The target was a bacterial HD/PDEase domain-containing protein.

Target sequence: MNRSAIEAMRFAIQAHSGQVRKYTGEPYWKHLAEVAGIVATATGEQHMITAAWLHDVVEDTEVRLADVHDNFGYEVARLVSGLTDVSKPADGNRERRKAIDRLHIANGCHRVQTIKCADLISNTGSIVVHDKEFARVYLKEKRALLEVMDKADPDLLAAAWKVWADAVALLSGERSDDGGAA

Starting binder sequence: DAFELARELAGDNPMSQRLVRRARENPDLVPHAMAYFLGSGDSSPSSGSSRYRRIRRRLFAAWLRRR

All structures and effects on binding were computed, and are plausible estimates rather than measurements.

## Variant 1

R18Y+P31V+A35I altered three interface positions of the binder. R18 had contacted target T41 and D155, while P31 and A35 lay against target I6 and W53, respectively. The combination was predicted to be strongly deleterious. No reliable binding mode emerged, possibly because isoleucine crowded W53, although no mutation was tested alone.

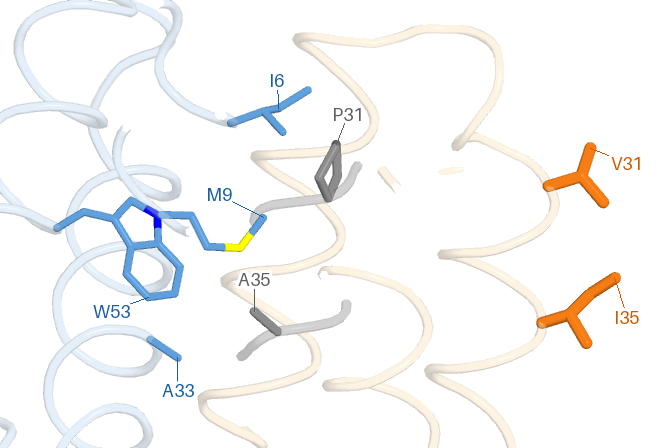
A35I and P31V overlaid on the parent pose near target I6 and W53, with old side chains gray, new ones orange and target residues blue. These views use one predicted model apiece and draw its polar contacts as dashes; a bond that most other predictions lack is treated as absent in the text.

## Variant 2

In L19V+D28I+A35K, the original leucine had covered target G37, A40 and T41, the aspartate had grazed target Q46, and the alanine had met target W53. The predicted effect was strongly negative. The binder could not be placed with confidence, perhaps because a long, charged lysine fitted poorly against W53.

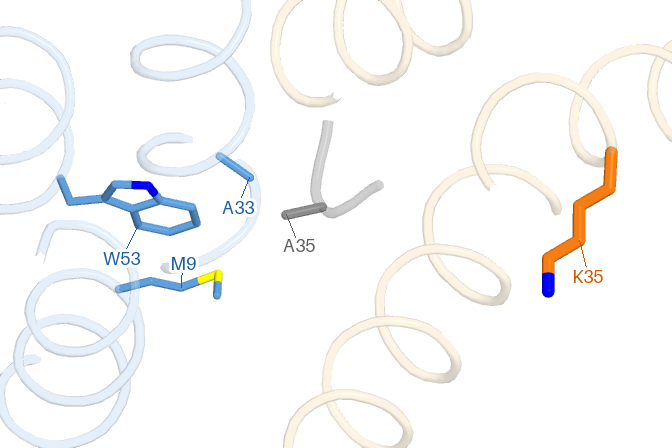
A35K overlaid on the parent pose near target M9, A33 and W53.

## Variant 3

L38V+S43R+L66's predecessor R66 were peripheral to the interface: of the residues replaced in L38V+S43R+R66L, only L38 had brushed the target, at W29. The modelled interface improved, and this variant became the parent sequence. R43 formed salt bridges with target E26 and E34, despite the nearby target R21. L66 lightly touched target I6 and R10, and binder W63 gained packing on target I13 and W29. Both charge pairing and aromatic packing may have contributed.

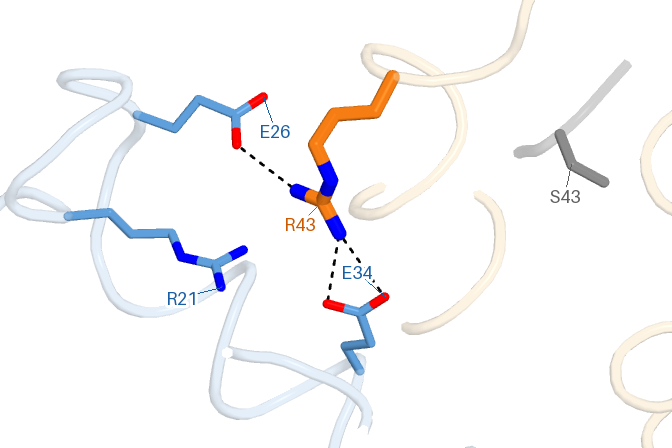
S43R near target R21, E26 and E34, with the old binder overlaid on the new pose.

## Variant 4

M15T+L19H+H32I replaced the methionine on target I38, the leucine over target G37, and a histidine that packed against target A5, I6 and I49 while hydrogen bonding to W53. The variant was far inferior by the score. No dependable pose was found, plausibly because two hydrophobic contacts became polar and isoleucine could not supply the hydrogen bond.

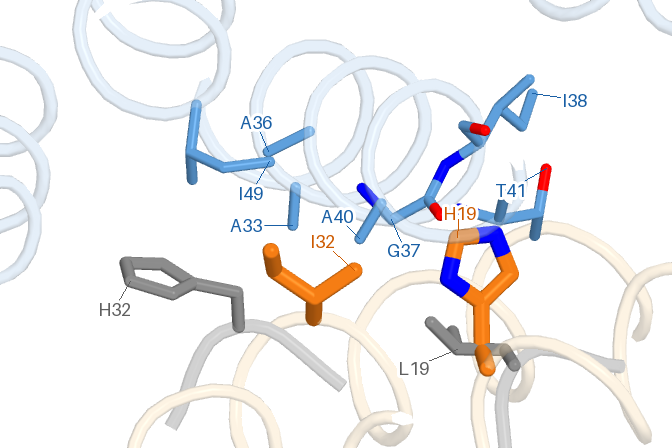
H32I and L19H overlaid on the parent pose near target G37, A40, T41 and I49.

## Variant 5

L19V+D42A+L66I shortened binder L19, altered the lightly engaged L66, and removed an aspartate that paired with target K30 but lay near target E26. It was predicted to be deleterious. V19 kept only target T41, and neither A42 nor I66 made steady contact. Valine probably lacked the reach to cover target G37 and A40.

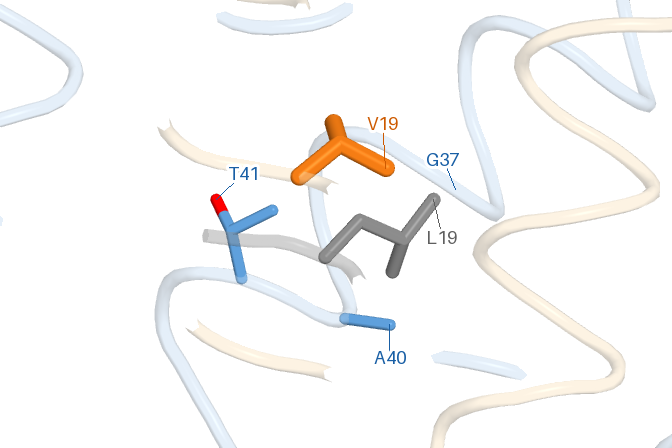
L19V beside target G37, A40 and T41.

## Variant 6

H32N+D42K+R67Y changed the binder's partners for target W53, K30 and M9, respectively. The modelled interface deteriorated sharply. N32 retained the hydrogen bond to W53 but lost the packing on target A5, I6 and I49, suggesting that the bond alone was insufficient. K42 found no steady partner, and Y67 lay against target R10.

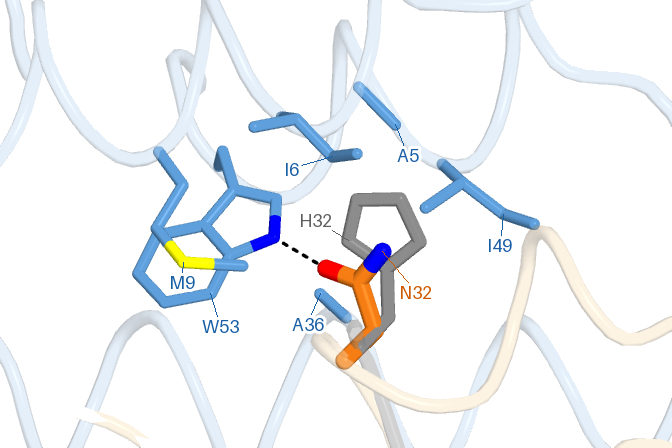
H32N among target A5, I6, I49 and W53.

## Variant 7

D28N+H32Y+D42E replaced residues that had touched target Q46, W53 and K30, respectively. These mutations were predicted to destabilize the complex greatly. Y32 preserved the histidine's packing but hydrogen bonded to the backbone of target I6 instead of W53, and E42 lost the salt bridge. Binder position 32 may therefore need both the packing and the W53 bond.

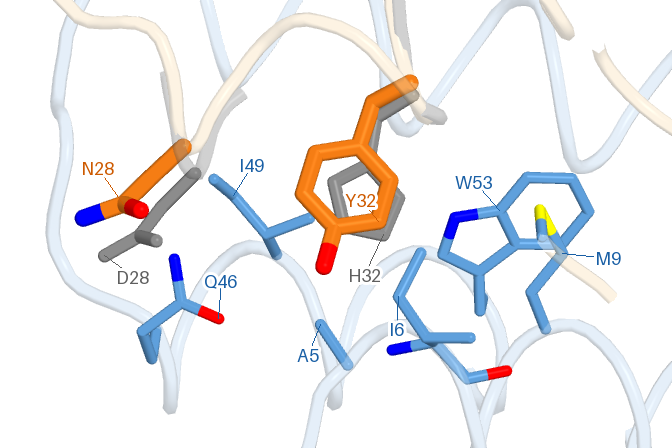
H32Y and D28N near target I6, Q46, I49 and W53.

## Variant 8

L19S+D28N+L29Y changed the aspartate near target Q46 and two leucines that shared target A40, with L29 also reaching target I49. A large negative effect was predicted. S19 only grazed target T41, while Y29 bonded to the backbone of target G37 and left I49. Reduced hydrophobic coverage was a likely cause.

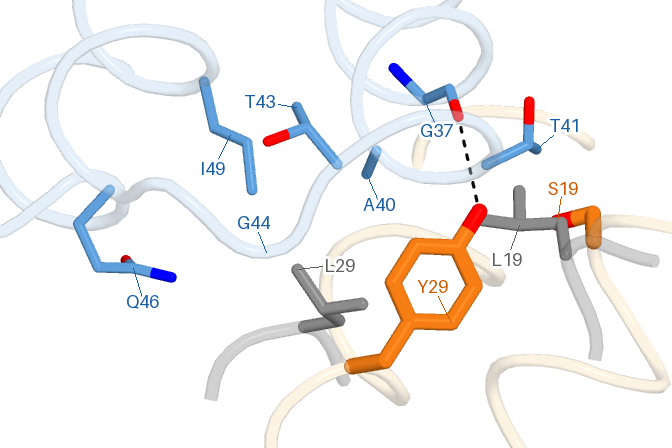
L29Y and L19S near target G37, A40, T41 and I49.

## Variant 9

R18L+D42T+R43P replaced an arginine resting on target T41 and the residues that formed salt bridges with target K30, E26 and E34. The change was predicted to be neutral, and the parent sequence was retained. L18 still lay on T41, whereas T42 and P43 made no steady contact. These salt bridges thus appeared dispensable, casting doubt on charge pairing as the source of the gain in variant 3.

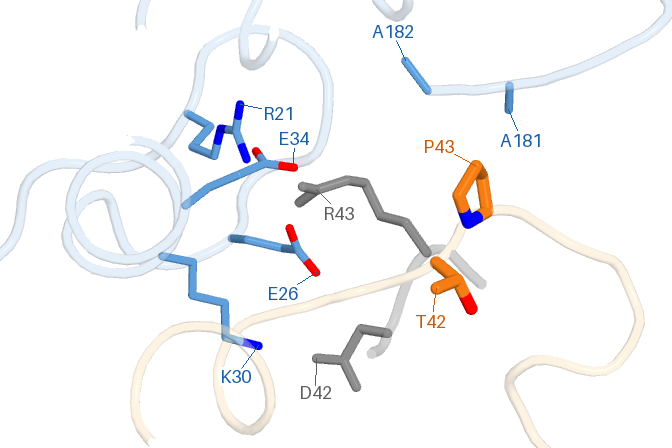
R43P and D42T near target R21, E26, K30 and E34.

## Variant 10

L19F+R22L+V38E affected the leucine over target G37, an arginine bonded to the backbone of target A40 and T43, and a valine near target W29. By the score, the result was far inferior. With no credible pose, contacts could not explain this, although leucine cannot form the arginine's side-chain hydrogen bonds.

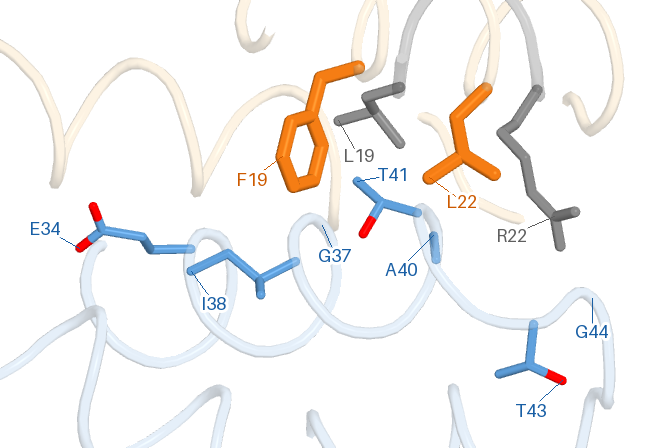
R22L and L19F overlaid on the parent pose near target G37, A40, T41 and T43.

## Variant 11

L19Q+R22P+H32F substituted two residues lying on target T41 and the histidine bonded to target W53. Severe destabilization of the complex was predicted. The binder's placement was uncertain; proline may have disrupted its second helix, and phenylalanine lacked histidine's hydrogen-bonding nitrogens.

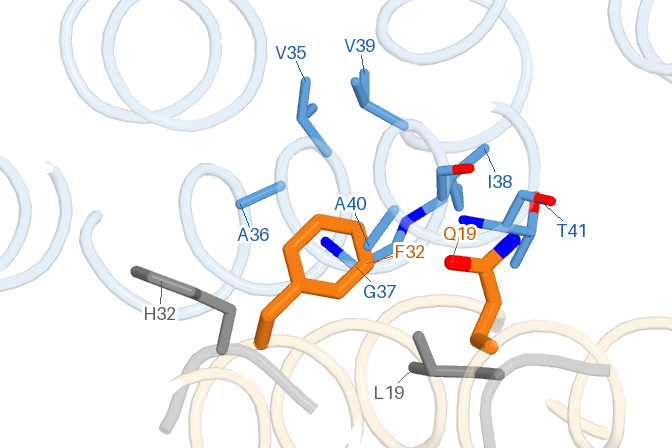
H32F and L19Q overlaid on the parent pose near target G37, A40 and T41.

## Variant 12

In R18K+D28L+A35S, the original residues had touched target T41, Q46 and W53, respectively. The predicted effect was negligible, and the mutations were not kept. K18 formed a salt bridge with target D155, L28 packed against Q46, and S35 stayed on W53. Serine was presumably small enough for a site where isoleucine and lysine had accompanied large losses.

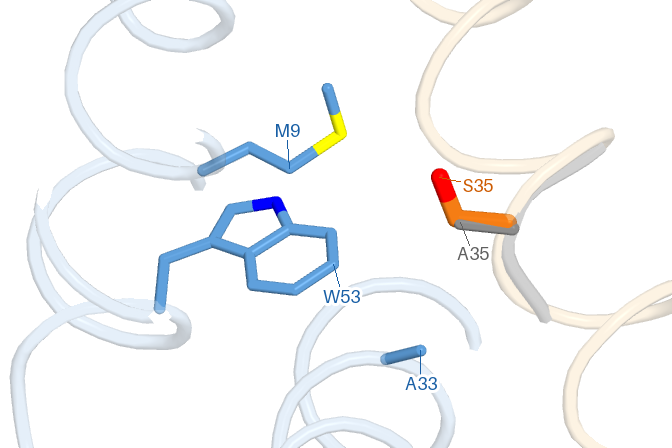
A35S beside target M9, A33 and W53.

## Variant 13

A6M+D28E+R53Q changed two binder residues without steady target contacts and the aspartate that skimmed target Q46. The set was predicted to be beneficial and was carried forward as the parent sequence. E28 packed against Q46 and hydrogen bonded to it, while binder S40 gained contact with target E34. Glutamate's extra reach was a plausible explanation, although M6 and Q53, still off the interface, could have acted indirectly.

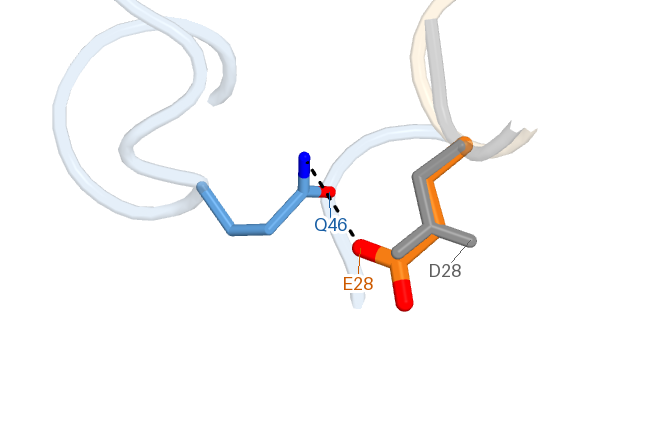
D28E beside target Q46.

## Variant 14

R18K+L19F+R22K altered three residues gathered around target T41, of which R22 also touched target A42. The modelled interface deteriorated markedly. Both lysines bonded to the target backbone and F19 kept the leucine's partners, but binder E28 lost target Q46 and binder L29 lost target A40. The bulkier ring may have displaced the binder's neighbouring helix.

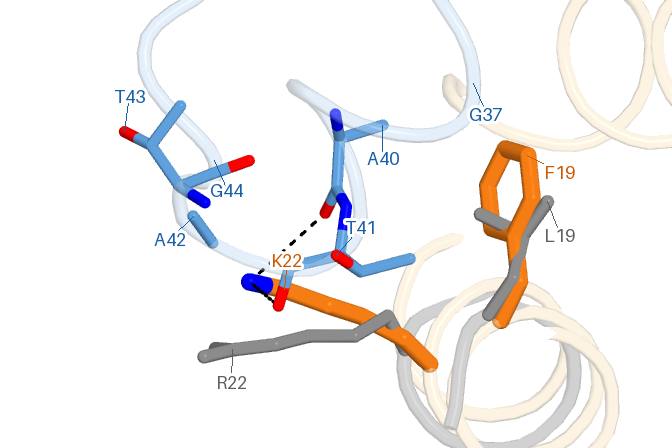
R22K and L19F near target G37, A40, T41 and A42.

## Variant 15

In R22L+W63V+L66Q, the arginine had bonded to the backbone of target T41, the tryptophan had covered target M9, I13 and W29, and the leucine's backbone had bonded to target R10. The variant was predicted to be highly deleterious. Q66 preserved its backbone bond, but L22 made no hydrogen bond and V63 reached only M9. Either loss could have been responsible.

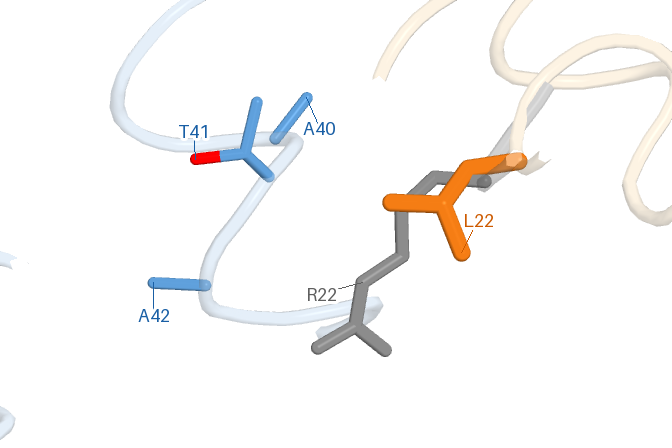
R22L beside target A40, T41 and A42.

## Variant 16

L19T+Y36N+R43M replaced the leucine over target G37, a tyrosine on target E34 and G37, and an arginine engaging target E34 and S122. The predicted effect was large and negative. T19 made only glancing contact and M43 no steady contact, while N36 exchanged packing on E34 for a bond to its backbone. The smaller, polar side chains probably covered this target helix poorly.

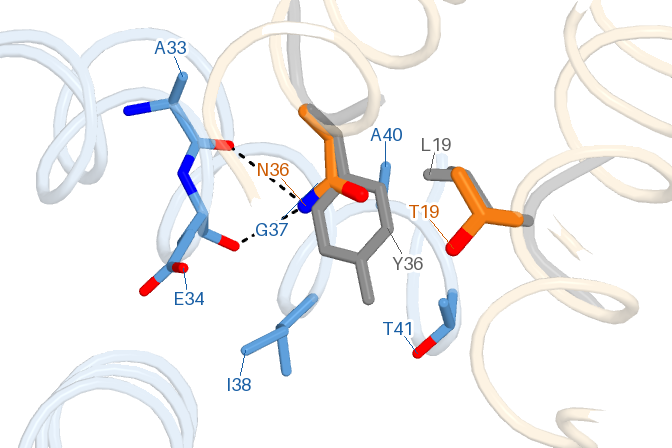
Y36N and L19T near target E34, G37, A40 and T41.

## Variant 17

R18N+G39Y+D42W changed the arginine on target T41, a glycine close to target W29 and K30, and the aspartate paired with K30. It was much inferior to the parent sequence by the score. Y39 packed against W29 and K30, N18 bonded to the T41 backbone, and W42 had no steady partner. Binder L29 and R67 lost target A40 and M9, respectively, suggesting that the added bulk shifted the binder.

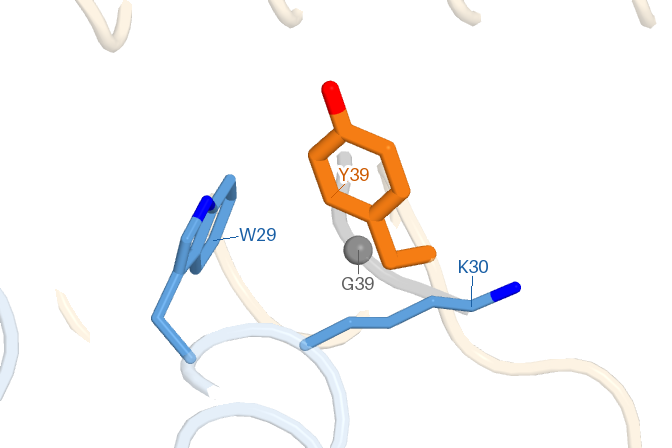
G39Y beside target W29 and K30.

## Final design and target preferences

The best design was variant 13, which carried A6M+D28E+L38V+S43R+R53Q+R66L. It was far superior to the starting binder by the score, and its interface was confidently predicted.

Final binder sequence: DAFELMRELAGDNPMSQRLVRRARENPELVPHAMAYFVGSGDRSPSSGSSRYQRIRRRLFAAWLRLR

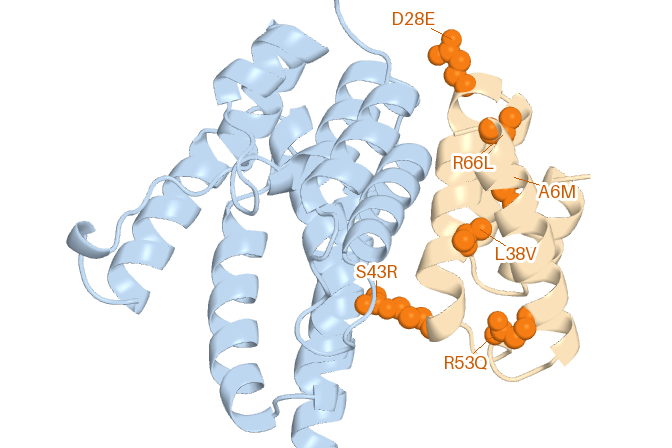
The final complex, with the target pale blue, the binder pale orange and side chains that differ from the start as orange spheres.

Because mutations were always combined, the preferences at single positions remained inferences. The predictions favored hydrophobic coverage of the target helix spanning E34 to T41 by binder M15, L19, L29 and Y36. They also favored R22 for bonding to the target backbone at the end of that helix, H32 for combining packing with a hydrogen bond to target W53, and the large ring of W63 over target M9, I13 and W29. Glutamate at binder position 28 appeared well suited to reach target Q46, and a small residue at position 35 to sit against target W53.

Binder positions 18, 42 and 43 tolerated some substitutions, including loss of charge. The predictions disfavored every variant that replaced binder L19, R22 or H32, or that placed a large side chain at position 35 or 39.